The starting design is a 70-residue, three-helix minibinder that lays its third helix along its target, a Sel1 repeat family protein from Betaproteobacteria.

Target: MLTPLAEQGDGPAMWMLASMPMVRDRALSDQDFDRLHRQRAEEAARQGSAEAMFFLGCELDQEPTVAESSRYFQEAAALGHTYAKWCHGLNMLSGRGVDRNETQGLTLIREAAAEKFEGAIQFLSHAYAQGSYGFPKSTELAAEWWAKLKDKDVIPF

Starting binder: MTLEEKKKLVDKKGKELVEEFKETGDLEEFREKLKAVVMEEFTEMEDLAKIVVYQVKLLMKVSRYIIKNQ

Co-folded model of the target and the binder:
Amino acid sequence: MLTPLAEQGDGPAMWMLASMPMVRDRALSDQDFDRLHRQRAEEAARQGSAEAMFFLGCELDQEPTVAESSRYFQEAAALGHTYAKWCHGLNMLSGRGVDRNETQGLTLIREAAAEKFEGAIQFLSHAYAQGSYGFPKSTELAAEWWAKLKDKDVIPF
Amino acid sequence: MTLEEKKKLVDKKGKELVEEFKETGDLEEFREKLKAVVMEEFTEMEDLAKIVVYQVKLLMKVSRYIIKNQ
Repeated sequence: MLTPLAEQGDGPAMWMLASMPMVRDRALSDQDFDRLHRQRAEEAARQGSAEAMFFLGCELDQEPTVAESSRYFQEAAALGHTYAKWCHGLNMLSGRGVDRNETQGLTLIREAAAEKFEGAIQFLSHAYAQGSYGFPKSTELAAEWWAKLKDKDVIPF
Repeated sequence: MTLEEKKKLVDKKGKELVEEFKETGDLEEFREKLKAVVMEEFTEMEDLAKIVVYQVKLLMKVSRYIIKNQ
């Protein structure tokens, strides 16, 4: 069951498969399973895995670990991870877990959109429709960005 | 609705989806319904990061269940 998801590139499925030797013990509590899996993700992140960094960012995206979460998203984004660019970009726009920086946040969101991430494309379309974040208000540009969502190569949420 | 209220609602619906998956074993259906749940609630621009994060967290619960029951 996990193998088909991992073959489709589903990040959590890939990390779960990598943890399978540790979890053959069915007596493991859910908490112990998560602790061991996180320990493996931390090791993979130290070795430069952007997927592991992104996973850790998601796991830590809550108080009181929001700053640590943002650092993991930043590291994964620096390695080119599209979802991490999206997450870190939004955190920079709002100042969540990192000092607020609209210019850098928008740069990351534009990069994620250029990589065809559905959420970033929708963000740019909305920004043009409303004139948000210093964007010129333009229904034409908003429609052009929205139309890109029909591309078969769009990366879904 | 506040971001915290949206998180609680999505968590409740996500737990229901996990229980449904345990009965059906249909991972594609789970994935599709999970996306629909998170996109229905996280519609504001400041909420959009949560779609990605919540999908990862809920998919992790399903993946854990699958591995432990293989």

Near the beginning of helix 3, binder L48, A49 and V52 meet a largely aromatic target patch that includes F54, Y83, W86 and L90. In the middle, binder V56 rests against target F54 and C58, and binder M60 against target M16, H37 and F55. At the far end, binder R64 and K68 form salt bridges to target D30, with R64 also reaching target D34.

All structures and binding changes here are a computational model's assessment of predicted complexes, and none is measured. Each trial mutates the best design so far, called the parent, and mutations always refer to the binder.

## Trial 1: K50S

With K50S, predicted affinity is much higher. In helix 3, the lysine forms a salt bridge with target D61 but also sits near the positive target R96. Serine only grazes D61, and binder K57 gains hydrogen bonds to the backbone of target C58 and E59. Relief of repulsion and the new bonds plausibly outweigh the lost salt bridge. This variant becomes the parent.

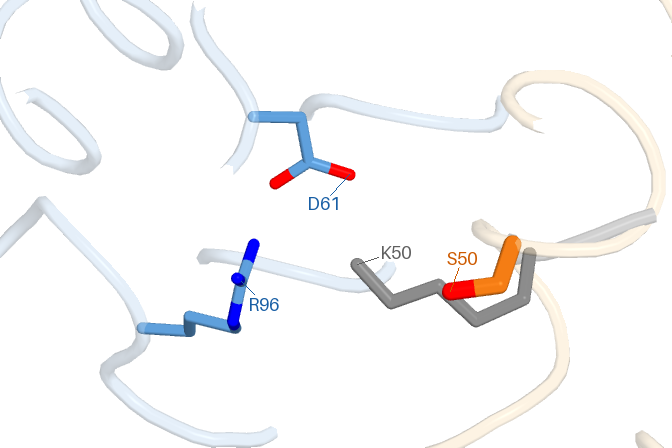
K50S beside target D61 and R96, with the old side chain gray, the new one orange and target residues blue. Here and below, any dashes link polar atoms that lie close in one sampled model; only those that persist from model to model count as bonds in the text.

## Trial 2: L27V/M45Y/K68F

L27V/M45Y/K68F is predicted to be strongly deleterious. Phenylalanine at 68 lies against target R24 and R26, giving up lysine's salt bridge to target D30 and hydrogen bond to the target L28 backbone. Binder V27 loses target M1 and L5, while Y45 trades target Y133 for H126. The lost charge pair is a likely cost, though it is not isolated.

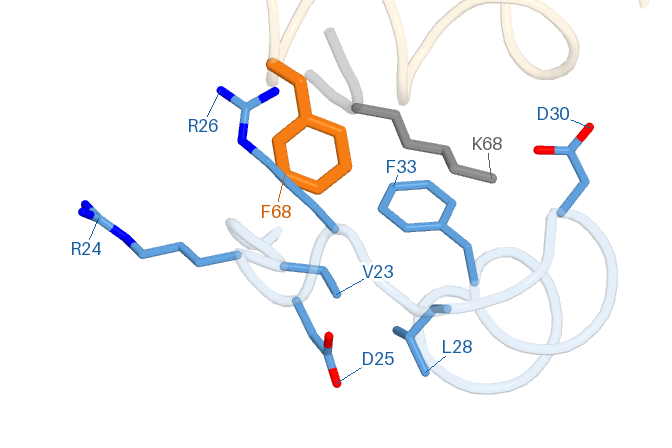
K68F with target R24, R26, L28, D30 and F33.

## Trial 3: V56Y/K57I/S63A

V56Y/K57I/S63A leaves predicted affinity about the same, so the parent stays. Tyrosine keeps valine's partners, adds target G11 and F55, and hydrogen-bonds to target E51. Binder A63 adds target L2. Isoleucine at 57, however, cannot make lysine's hydrogen bonds to target C58, E59 and Q62. Gains and losses along helix 3 may be cancelling.

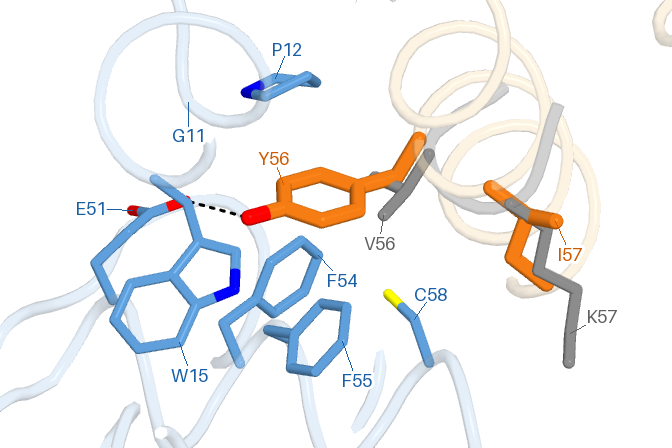
V56Y and K57I with target P12, E51, F54, F55 and C58.

## Trial 4: I66Y

I66Y lowers predicted affinity. Isoleucine, late in helix 3, nestles against target M1 and L2, whereas tyrosine finds no lasting partner. Binder F21 also loses target M1. The larger ring probably fits poorly beside the target's N-terminus.

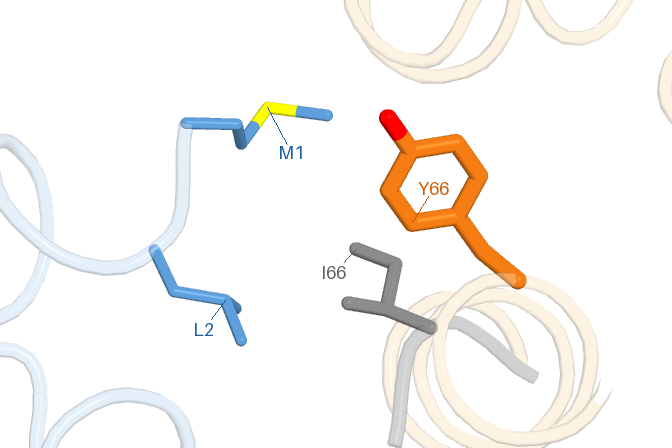
I66Y next to target M1 and L2.

## Trial 5: K35M/K57T/Q70K

Predicted affinity is much lower for K35M/K57T/Q70K. The binder shifts on the target, with position 35 in helix 2 moving from target F157 to G119 and Q122. Threonine at 57 loses the lysine's hydrogen bonds, and binder K70 puts a positive charge near target R24. Any of these could contribute.

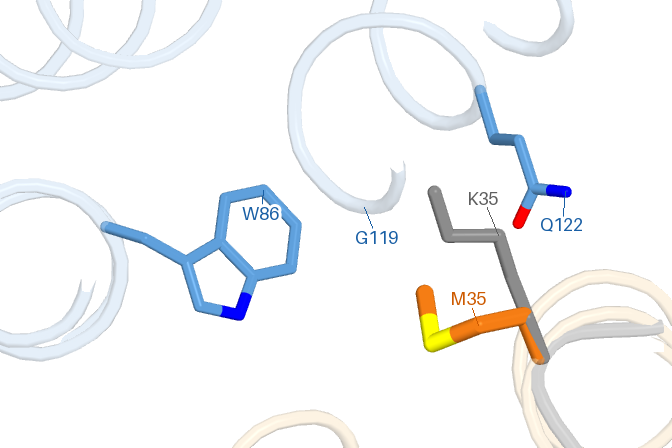
K35M with target W86, G119 and Q122, the old binder superimposed on the new pose.

## Trial 6: R31A/M45E/K57V

R31A/M45E/K57V brings a large drop in predicted affinity. Alanine removes the salt bridge from binder R31 to target D10. Glutamate in the binder's loop hydrogen-bonds to target Y133 but leaves target F123, and valine at 57 keeps only a nonpolar contact with target C58. The new bond apparently cannot make up for these losses.

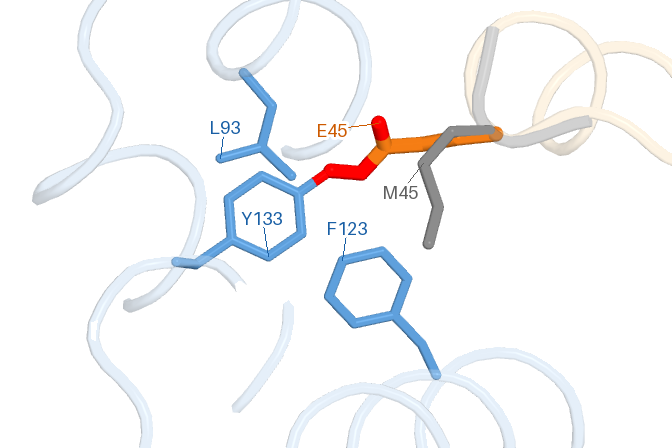
M45E among target L93, F123 and Y133.

## Trial 7: M45P/S50L/V52I/S63M

M45P/S50L/V52I/S63M is predicted to be beneficial, and all four mutations carry forward. Isoleucine at 52 keeps target F54, Y83 and C87 and extends to target F117 and F157. Binder P45 and L50 only brush the target, and M63 has the same partners as serine, target L2 and M16. Better filling of the aromatic pocket by an extra methyl group is an attractive explanation, but V52I is not tested alone.

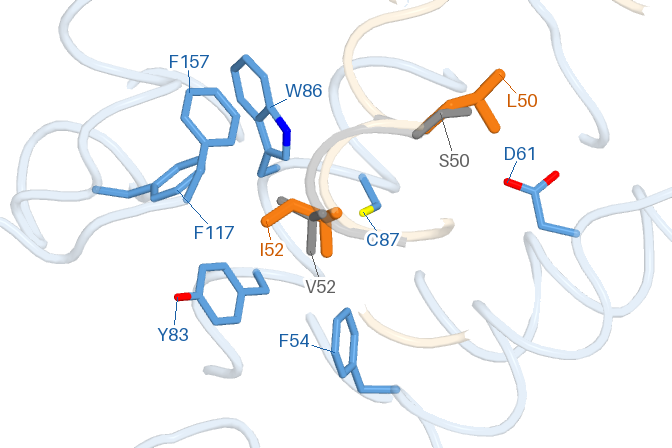
V52I and S50L with target F54, D61, Y83, F117 and F157.

## Trial 8: A49S

A49S is predicted to be neutral and is not kept. Serine sits against target C87 and L90 just as alanine does, suggesting that this spot early in helix 3 accepts a small hydroxyl without rewarding it.

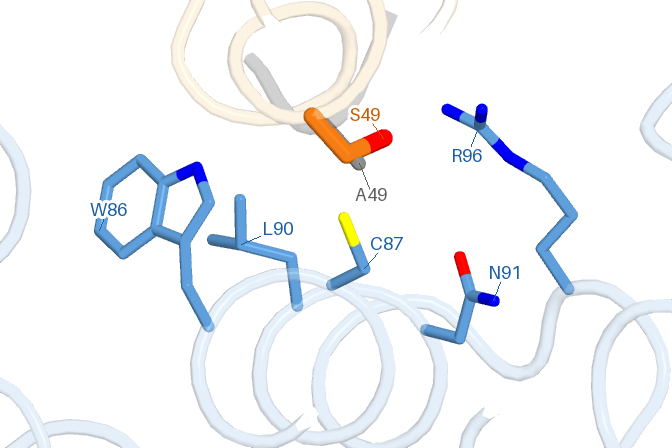
A49S near target W86, C87 and L90.

## Trial 9: M60S/I67L/K68R/Q70E

For M60S/I67L/K68R/Q70E, predicted affinity is lower. Binder M60 fills a site lined by target M16, M20, F33, H37 and F55, which serine can hardly reach. Arginine at 68 preserves the salt bridge to target D30, leucine at 67 stays in nonpolar contact, and glutamate at 70 bonds to the target M1 backbone. The emptied methionine site is the likeliest cause.

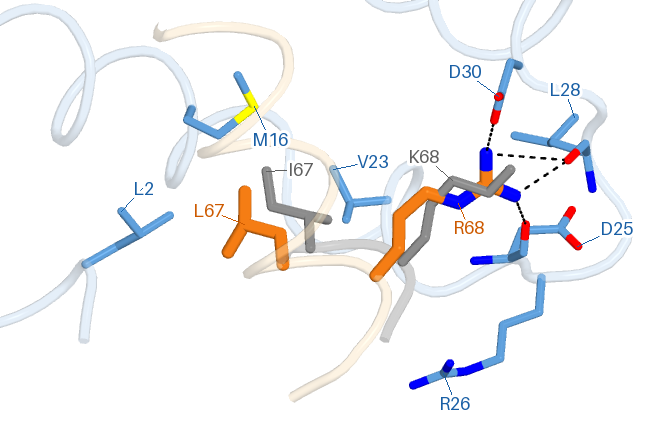
K68R and I67L with target L2, M16, V23, R26, L28 and D30.

## Trial 10: L27I

L27I makes essentially no difference to predicted affinity, and the parent is retained. Leucine in helix 2 touches target L5, while isoleucine has no consistent contact. That peripheral interaction seems to be worth little.

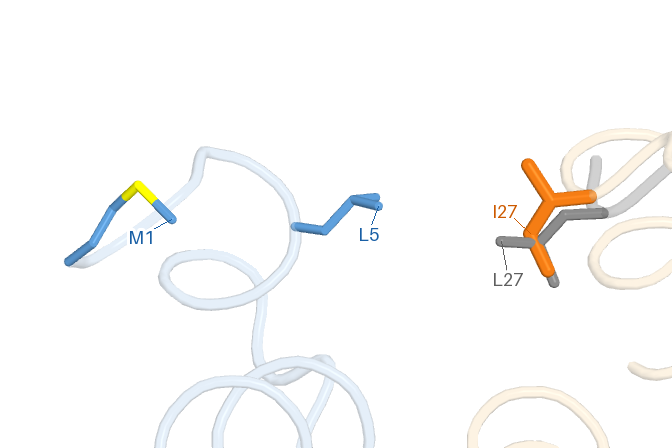
L27I with target M1 and L5.

## Trial 11: V56F/L59K/R64Y/K68V

Predicted affinity falls steeply with V56F/L59K/R64Y/K68V. The variant cannot be placed reliably, so only the parent's contacts offer clues. There, binder R64 and K68 pair with the acidic patch formed by target D30 and D34, and binder L59 covers target P12 and M16. Removing both charges while putting a lysine on a nonpolar surface could well undo the interface.

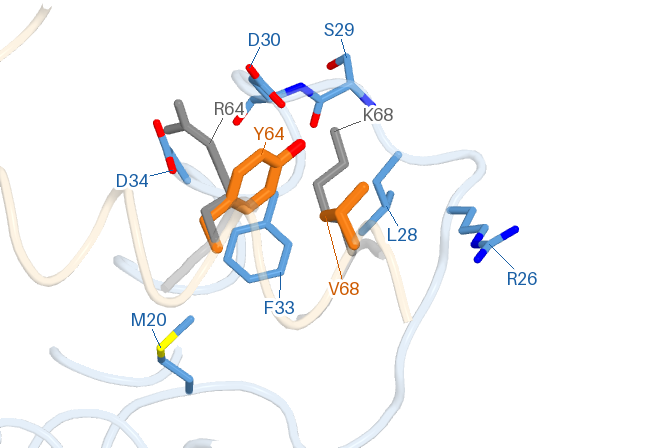
R64Y and K68V, overlaid on the parent's pose, with target D30, F33 and D34.

## Trial 12: K7T/I51W/M60Y/R64Y

The K7T/I51W/M60Y/R64Y variant has much lower predicted affinity. Tyrosine at 64 hydrogen-bonds to target D30, but the salt bridges to D30 and D34 are gone. Tyrosine at 60 leaves target M20, F33 and H37 for P12, W15 and C58, and tryptophan at 51 loses target F157. Large rings appear to be poor substitutes here, at least in combination.

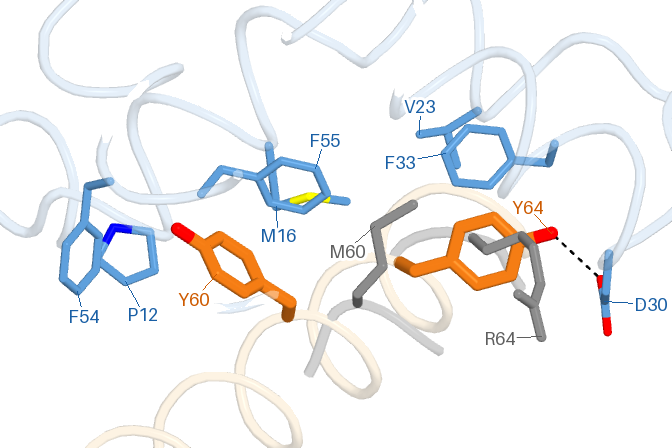
M60Y and R64Y with target P12, M16, D30, F33 and F55.

## Trial 13: K7M/R31Q/I67V

K7M/R31Q/I67V gives higher predicted affinity and becomes the parent. In helix 1, a lysine near target R96 gives way to a methionine resting on target Q62. Valine at 67 keeps target M20 and F33 but not L2, and glutamine at 31 drops the salt bridge to target D10. Less repulsion from R96 would echo trial 1, although the three effects cannot be separated. Trial 12 also removes binder K7, so any benefit there must be outweighed.

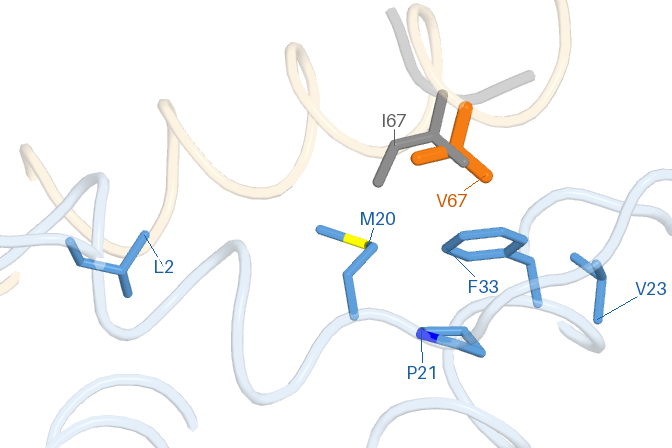
I67V with target L2, M20, P21, V23 and F33.

## Trial 14: L48V/I51L/K68F/Q70N

L48V/I51L/K68F/Q70N is predicted to be highly deleterious. No trustworthy bound arrangement emerges, so the new contacts are unknown. In the parent, binder L48 and I51 lean on target W86 and F157, while binder K68 holds target L28 and D30. Disturbing both ends of helix 3 at once may be too much.

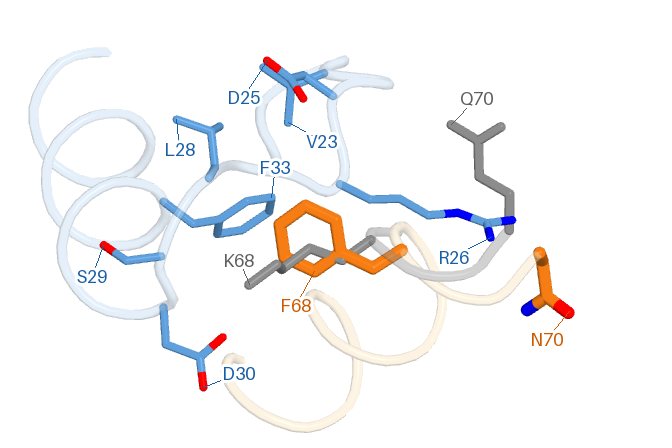
K68F and Q70N, placed on the parent's pose, with target R26, L28, D30 and F33.

## Trial 15: K8E/L50S/I52V

With K8E/L50S/I52V, predicted affinity is far lower. Valine at 52 leaves target Y83, F117 and F157 and sits by target P12, F54 and C58, while binder K57 loses its bonds to the target backbone. This suggests that helix 3 slides. Binder position 8 has no regular contact before or after. Since binder S50 and V52 are also in the trial 1 design, the contacts do not fully explain so large a drop.

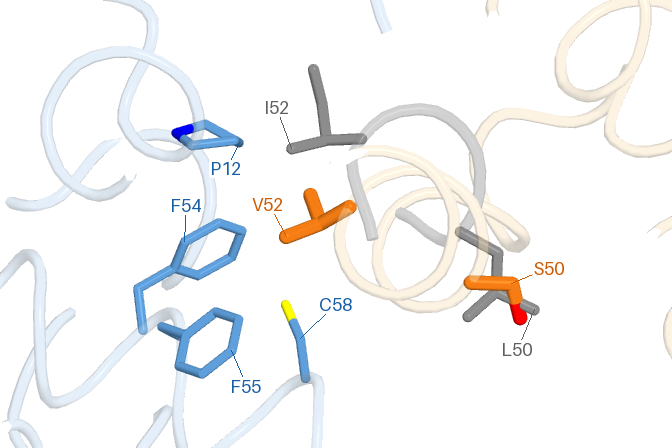
I52V and L50S with target P12, F54, F55 and C58, the old binder overlaid on the new pose.

## Trial 16: L3E/I52T/V56H

L3E/I52T/V56H is predicted to be deleterious. Binder E3 gains a salt bridge to target R96, and T52 hydrogen-bonds to target W86 but loses target F117 and F157. Histidine at 56 gives up target M16, and binder K57 again loses its bonds to the target backbone. Burying polar groups at 52 and 56 probably costs more than the new interactions return.

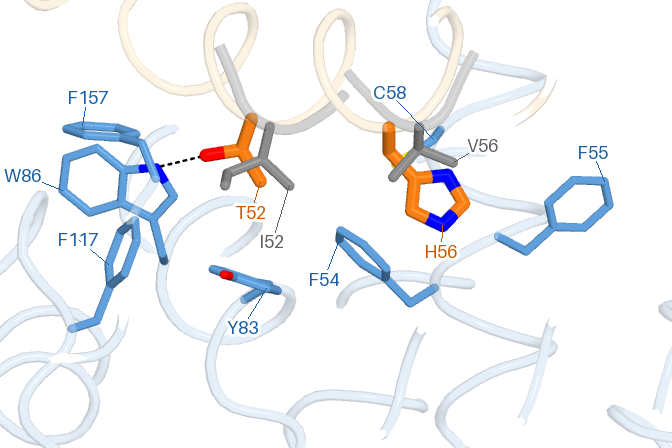
I52T and V56H with target F54, F55, Y83, W86, F117 and F157.

## Trial 17: L3K/K57R/M60I/R64E

Predicted affinity goes down with L3K/K57R/M60I/R64E. Glutamate at 64 faces target D30 and D34 with a like charge, as does lysine at 3 beside target R96. Isoleucine at 60 retains only target M16 and F55, while arginine at 57 still bonds to the target backbone. Repulsion and a less filled site at 60 are both plausible causes.

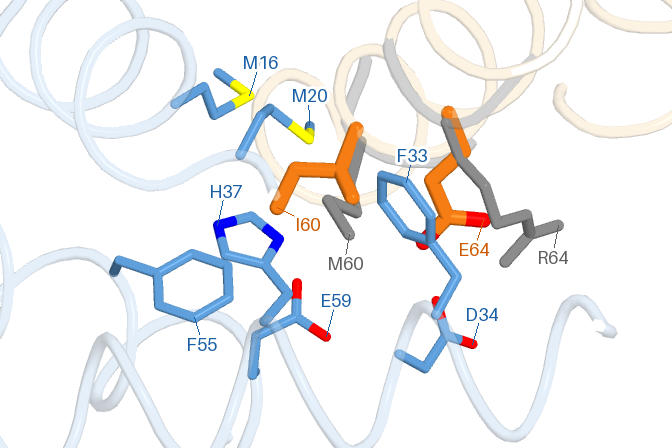
M60I and R64E with target M16, M20, F33, D34, H37 and F55.

## What this target wants

The best design is the one from trial 13. It carries K7M/R31Q/M45P/K50L/V52I/S63M/I67V relative to the start, with much higher predicted affinity and a confidently modelled interface.

Final binder: MTLEEKMKLVDKKGKELVEEFKETGDLEEFQEKLKAVVMEEFTEPEDLALIIVYQVKLLMKVMRYIVKNQ

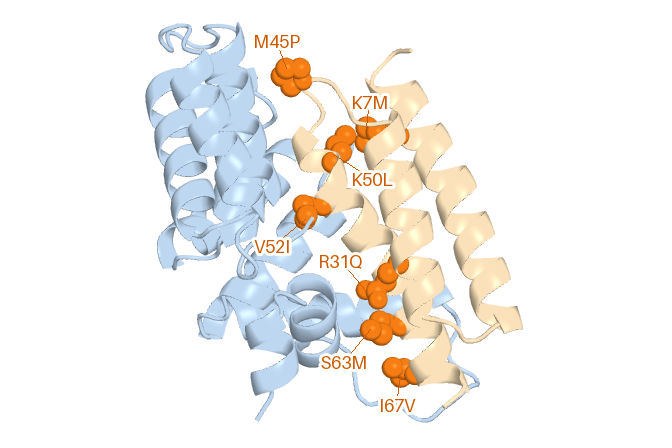
The final complex, with the target pale blue, the binder pale orange and side chains that differ from the start as orange spheres.

The predictions favor a mostly nonpolar face on helix 3, though much of the evidence comes from combined mutations. Isoleucine at binder 52 suits the pocket of target F54, Y83, F117 and F157. A long, flexible methionine at 60 spans target M16, M20, F33, H37 and F55, and variants with serine, isoleucine or tyrosine there all fare worse. Binder L48, I51, V53, V56, L59, M63 and V67 complete the face. Position 49 accepts alanine or serine, and 56 accommodates tyrosine in one combination.

Around that face, the predictions favor matched charges. Binder 64 and 68 do best as basic residues facing target D30 and D34, while 50, and perhaps 7, do better uncharged near target R96. Lysine at 57 supplies hydrogen bonds to target C58, E59 and Q62, although one variant loses them at no net cost. The starting salt bridges to target D10 and D61 appear dispensable.

The changes to avoid, by these predictions, are positive charge near target R96, uncharged or acidic replacements at binder 64 and 68, tyrosine at 66, and smaller or more polar side chains at 52 and 60.